Engineer: The target is ribosome-binding factor A from Roseomonas mucosa.

Target sequence: MGAINVDIKDLERIVVDTVRGHLAFDGLKSVVVESEEDIDGDAILRVSIVLDEKNEKLDPRKMLALVRHIRASLTEVNESRFPLVSYFDQRDYSALHREAA

Starting minibinder: SIMKAIDELYERLRELFDEASLLNREKDIKIIFLEPYDDDEDSPILIVEINLKTGTFDLYKMPGDDSEYEEIEKGVPLEKAYEAVKKVLESL

This is the structural model for those sequences.
Amino acid sequence: MGAINVDIKDLERIVVDTVRGHLAFDGLKSVVVESEEDIDGDAILRVSIVLDEKNEKLDPRKMLALVRHIRASLTEVNESRFPLVSYFDQRDYSALHREAA
Amino acid sequence: SIMKAIDELYERLRELFDEASLLNREKDIKIIFLEPYDDDEDSPILIVEINLKTGTFDLYKMPGDDSEYEEIEKGVPLEKAYEAVKKVLESL
């Protein structure tokens, strides 16, 4: 199985397209993908999905199904790192990212 | 920090379930959704709602038919969340 060298920005676009294809409303503001290690030291992708503050329309099953669709899309481009998916509304995301690390 | 503790809890819980997601809602609420059987649309979903101000969680189970949620734990210290969820999973 050949490896495809897809950079982070391409991964973000893939996730954007997947989310827009499966959301019933036009609430996606942005997607951020970061390369990280999990608690065991294994490489993962932290996938942050930033939604309009009207995200109350998402129910738990749709949110979990969307994660499955995201994994499938990443597998199609031979991305082997596991996506750890988190949803935010815009205000929460902005607040978390104003702090200096 | 409590934010790192929640990220680590989410990573550990994800290993126990077929599917998981984290929702950040309001400044001080984080919700973890957990699905033990992702190939079964009647699979129950466990819901861990974390309150950052109090450092506690509530645990709910949404039944397979999406009827009313069952409250399993309320206001429990966050440090007990992993074992509480694991215990419910083992009882499924």

Analyst: All structures and outcomes here are computed predictions, not measurements.

Engineer: If the binder takes Y10K, does binding suffer?

Analyst: Yes, predicted binding suffers. Y10, in the binder's first helix, rests against target L84 and V85 and hydrogen bonds to the V85 backbone. Lysine trades all that for a hydrogen bond to target S86, which seems a poor substitute for a ring covering nonpolar surface. The starting design remains the parent.

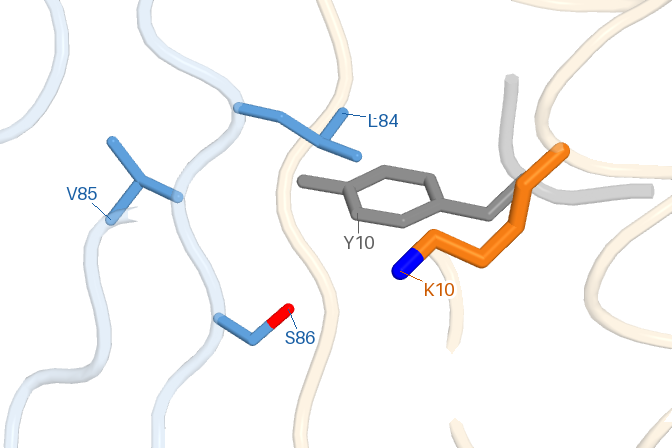
Y10K near target L84, V85 and S86, with the old side chain gray, the new one orange and target residues blue. Only one of the repeated predictions is pictured each time, with dashes for its possible hydrogen bonds; only those that persist from model to model count as bonds in the text.

Engineer: In which direction does S21V push binding?

Analyst: Upward, in the prediction. Serine, on the binder's first strand, packs only against target Y87. Valine keeps that contact and reaches target L64, V67 and V85, probably filling a hydrophobic patch that the small polar residue leaves open. S21V joins the parent.

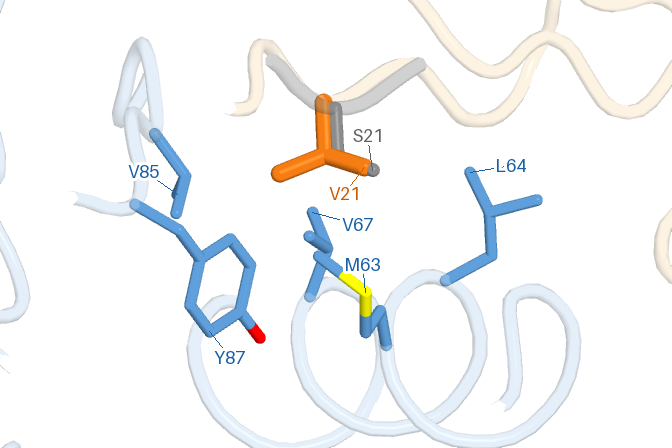
S21V among target M63, L64, V67, V85 and Y87.

Engineer: True or false: relative to the parent, G64E favors binding.

Analyst: False; computed binding is about the same. This loop glycine only grazes target R61, while glutamate makes a backbone hydrogen bond to it. The bond brings no evident net gain, and the change is dropped.

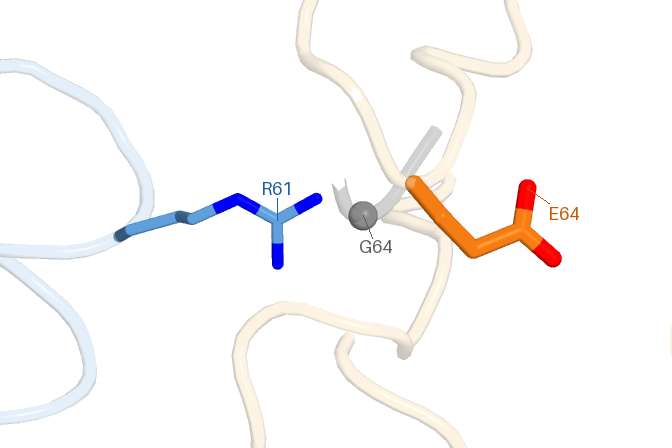
G64E beside target R61.

Engineer: Would binding suffer with N24S?

Analyst: No, it is expected to hold steady. On the first strand, serine keeps the backbone pairing with target Y87 and the packing against F88. Asparagine's additional hydrogen bond to the Y87 backbone disappears and seems dispensable. The parent keeps N24.

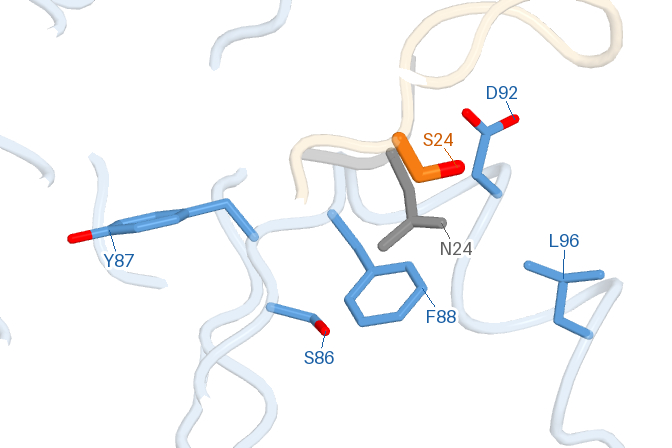
N24S with target S86, Y87, F88, D92 and L96.

Engineer: Which way does Y10N move binding?

Analyst: Downward, as modelled. Asparagine makes no lasting contact in place of tyrosine's hold on target L84 and V85. As with lysine, neighboring binder E11 also loses its packing on target L84 and its bond to the I39 backbone. The ring may steady this stretch of helix, and it stays.

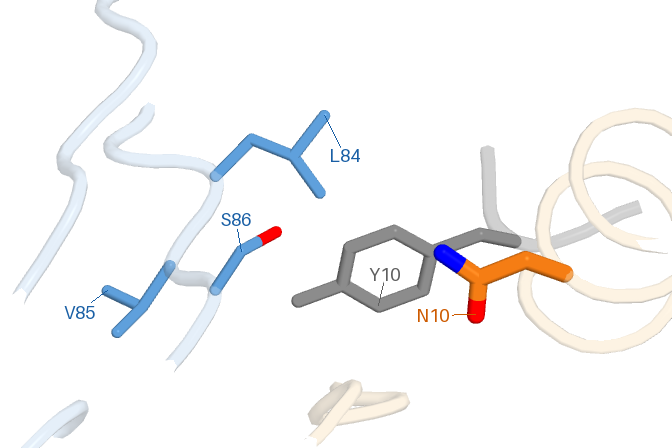
Y10N near target L84, V85 and S86.

Engineer: True or false: E11G favors binding.

Analyst: False; it is predicted to disfavor it. E11, in the first helix, lies against target D38 and L84 and hydrogen bonds to the I39 backbone. Glycine does none of this and may also loosen the helix. Binder D7 gains a salt bridge to target R46, apparently too little to compensate, so the parent stands.

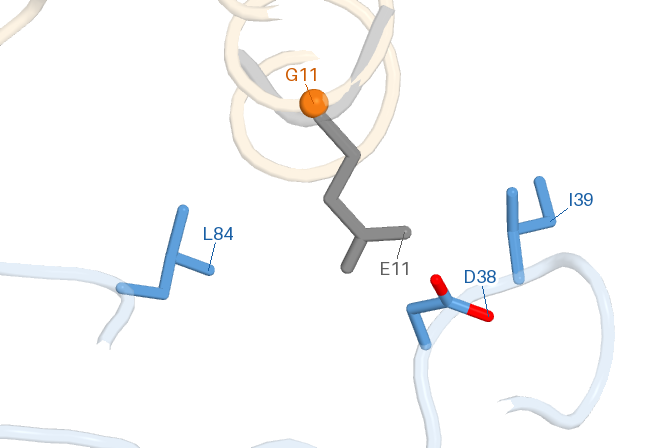
E11G with target D38, I39 and L84.

Engineer: If L34A is made, does binding suffer?

Analyst: Yes, modelled binding weakens, and L34 is retained. Either residue at this second-strand position only brushes target L64, so direct contacts explain little. Binder R14 does lose contact with target L84, and leucine may help support the binder's fold.

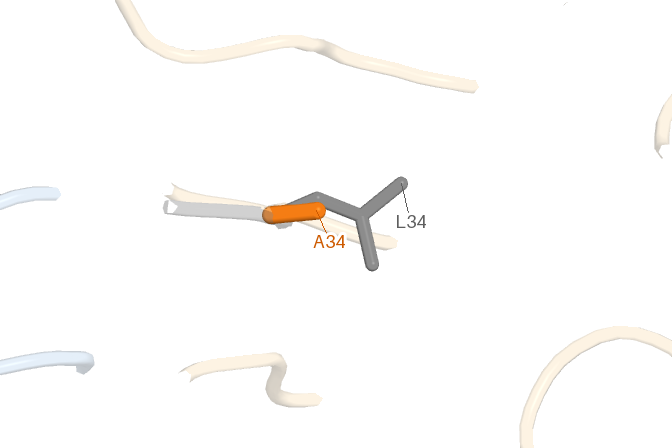
L34A, with no target residue close enough to be drawn.

Engineer: Where does E11F send binding?

Analyst: Downward, by prediction. Phenylalanine settles against target F82, abandoning D38, L84 and the hydrogen bond to I39. Binder R12 and R14 lose packing too. The salt bridge from binder D7 to target R46 appears again, but the lost contacts seem to matter more. The change is discarded.

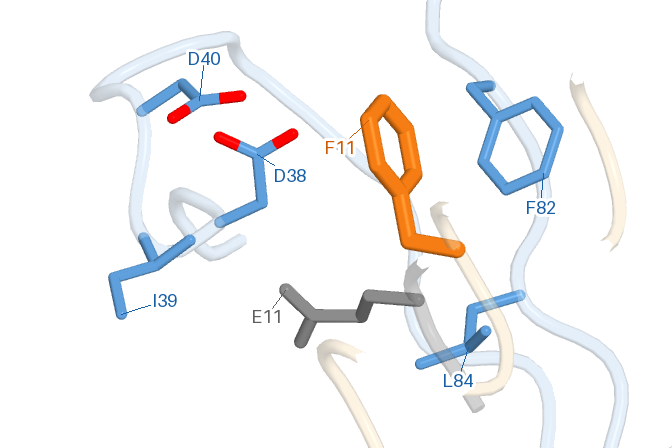
E11F among target D38, I39, D40, F82 and L84.

Engineer: True or false: E11Q favors binding over the parent.

Analyst: True, as computed. Glutamine preserves the packing on target D38 and L84 and the bond to the I39 backbone, and adds packing on I39. It likely suits this acidic stretch by offering glutamate's shape without its charge. Binder D7 also pairs with target R46, though close to the like charge of target E36. The parent now carries E11Q/S21V.

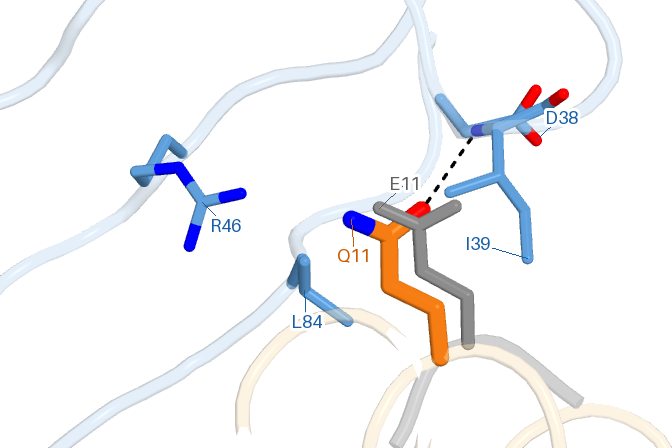
E11Q with target D38, I39, R46 and L84.

Engineer: Would L22H hurt binding?

Analyst: Yes, the prediction is far worse. L22, on the first strand, pairs its backbone with target V85 and Y87 and leans on S86. With histidine the binder cannot be placed reliably, so its new contacts are unknown. A polar ring may unsettle the strand pairing. Leucine stays.

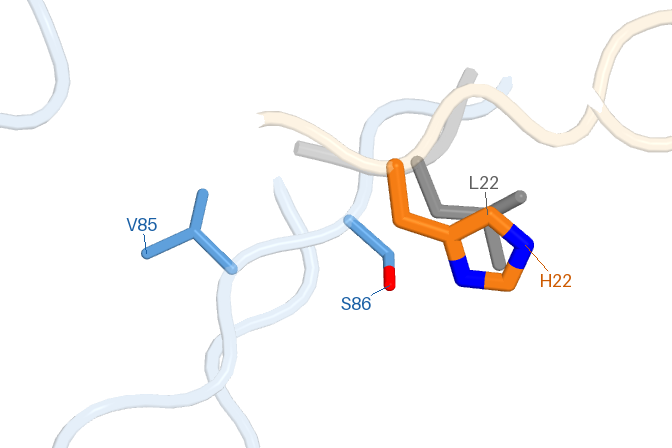
L22H near target V85 and S86.

Engineer: In which direction does S91K push binding?

Analyst: Nowhere; predicted binding stays put. Neither residue at this position in the second helix makes a persistent contact with the target. The parent is unchanged.

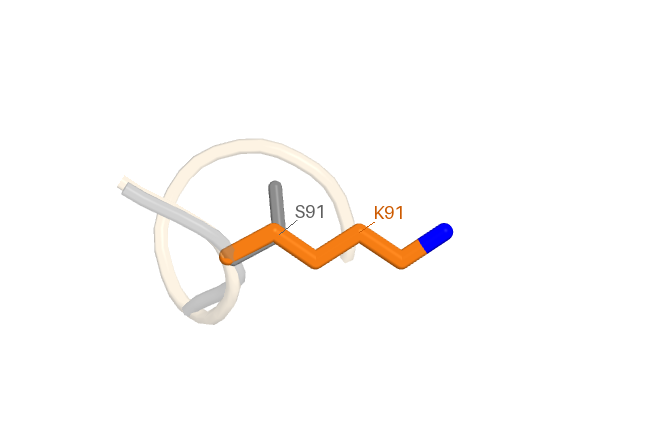
S91K, with no target residue near enough to show.

Engineer: True or false: D7N favors binding.

Analyst: False; modelled binding falls sharply. D7, in the first helix, forms the salt bridge to target R46, whereas asparagine holds no stable contact. Binder Y10, V21 and M62 also lose some packing. The attraction to R46 appears to outweigh any repulsion from target E36, and D7 is kept.

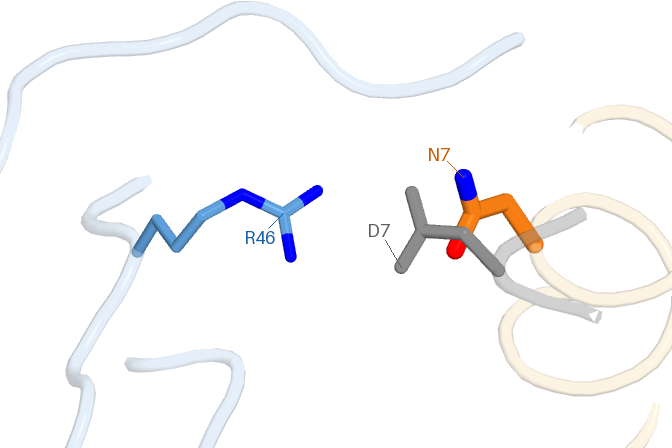
D7N beside target R46.

Engineer: Does binding suffer with N24K?

Analyst: Yes, it is predicted to. Lysine retains the backbone pairing with target Y87 and contact with F88, but loses the extra hydrogen bond. Serine loses that bond harmlessly in the earlier step, so the likelier cause is the positive charge now near target R46. The parent keeps asparagine.

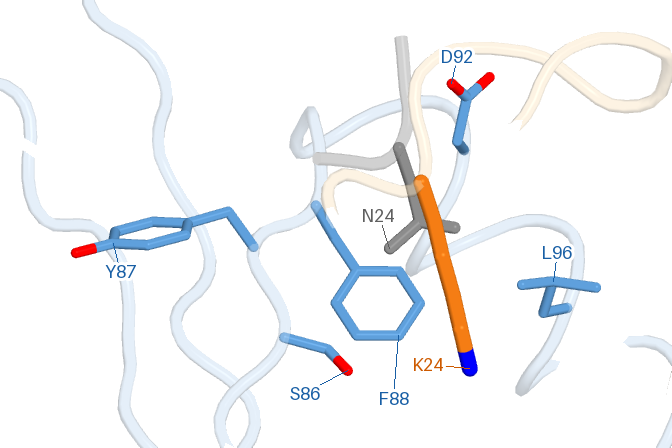
N24K with target S86, Y87, F88, D92 and L96.

Engineer: Which way does Y69E move binding?

Analyst: Neither way, as computed. This loop tyrosine only skims target P60, and glutamate has no regular partner, so there seems little to lose. The change is not carried forward.

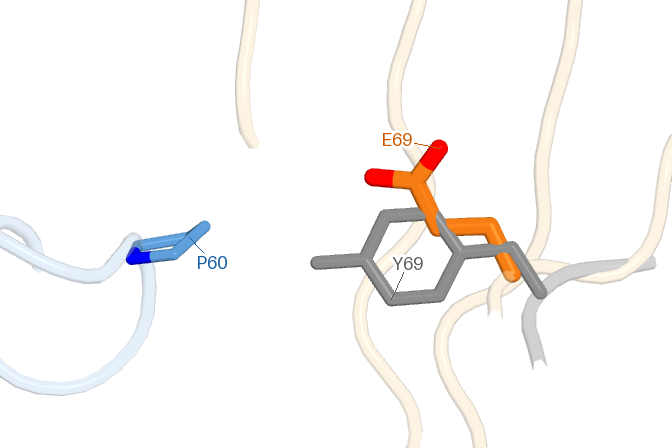
Y69E near target P60.

Engineer: True or false: L22F favors binding.

Analyst: False; expected binding is essentially unaffected. Phenylalanine maintains the backbone bonds to target V85 and Y87 and the contact with S86, though binder N24 loses its extra bond to Y87. Since a large ring fits, histidine's problem is more plausibly polarity than bulk. L22 remains.

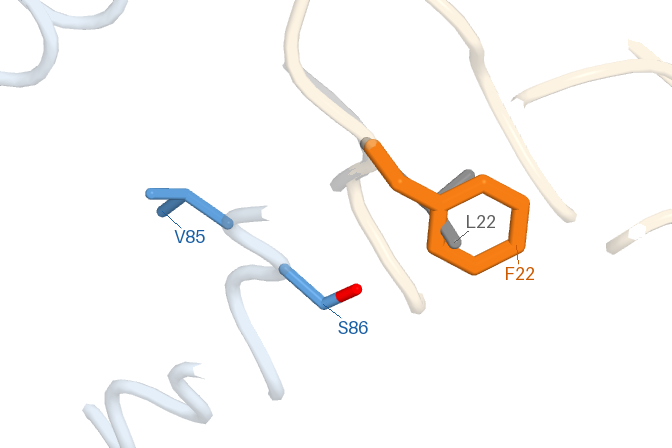
L22F beside target V85 and S86.

Engineer: If G64E is made on the current parent, does binding suffer?

Analyst: No, it again holds steady in the prediction. This time glycine has the backbone hydrogen bond to target R61, and glutamate hardly reaches it. Binder D18 and D38 gain salt bridges to target R68 without net benefit. Glycine stays.

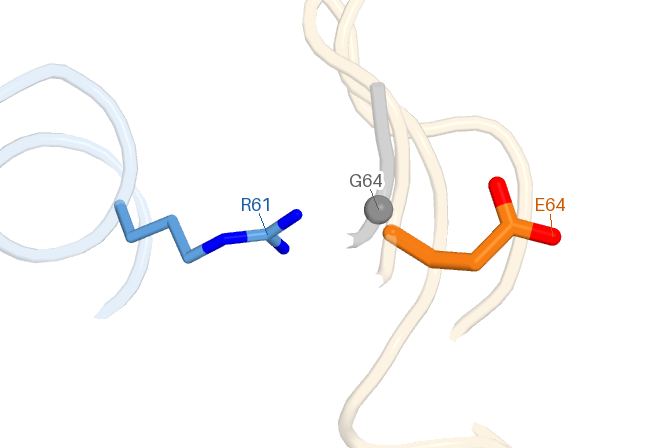
G64E next to target R61.

Engineer: In which direction does E35R push binding?

Analyst: Upward, as modelled. E35, on the second strand, touches target L64 and forms a salt bridge with R68. Arginine loses both and puts a like charge near R68, so its own contacts do not explain the gain. Binder E19 switches its salt bridge from target R71 to R68, which might help, although binder E19 and V21 both lose contact with target V67. The change is kept.

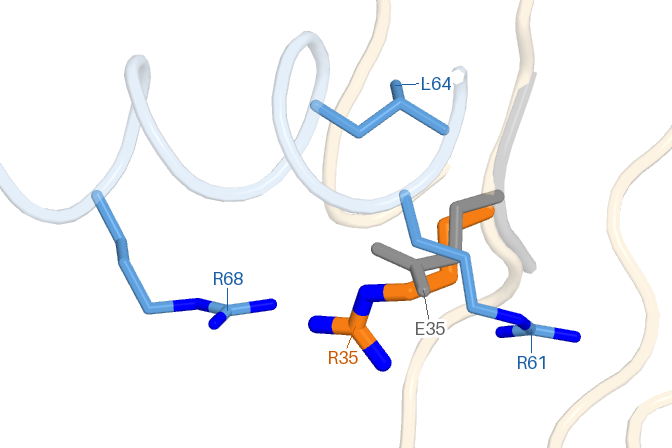
E35R with target R61, L64 and R68.

Engineer: Which design is best overall?

Analyst: E11Q/S21V/E35R, which is predicted to bind far better than the start and has a confidently modelled interface.

Final sequence: SIMKAIDELYQRLRELFDEAVLLNREKDIKIIFLRPYDDDEDSPILIVEINLKTGTFDLYKMPGDDSEYEEIEKGVPLEKAYEAVKKVLESL

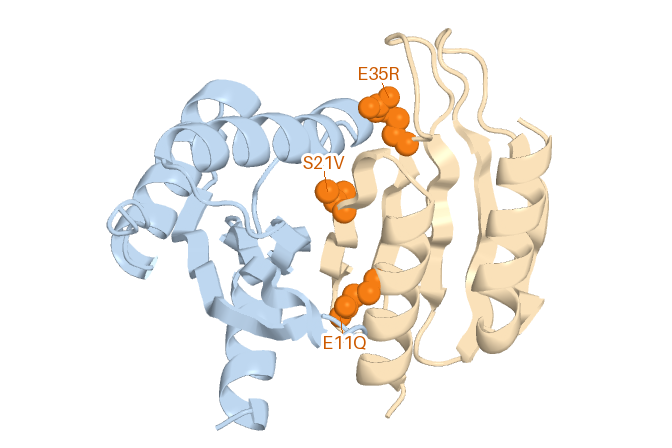
The final complex, with the target pale blue, the binder pale orange and the side chains changed by E11Q/S21V/E35R as orange spheres.

Engineer: What does this target want from a binder?

Analyst: The predictions favor a strand whose backbone, at binder positions 22 and 24, pairs with target V85 and Y87. Position 22 takes a nonpolar leucine or phenylalanine, and 24 a small neutral asparagine or serine. Beside them, binder V21 covers the hydrophobic surface of target M63, L64, V85 and Y87. Binder L23, F33 and I45 add packing nearby, though no step tests them.

On the binder's first helix, the predictions favor a negative charge at 7 for target R46, tyrosine at 10 for target L84 and V85, and a neutral, hydrogen-bonding glutamine at 11 for the acidic stretch around target I39. Arginine is preferred to glutamate at binder 35, for unclear reasons.

The changes to avoid in the binder are neutralizing D7, replacing Y10 with lysine or asparagine, putting glycine or phenylalanine at 11, histidine at 22 or lysine at 24, and trimming L34 to alanine, even though it hardly meets the target.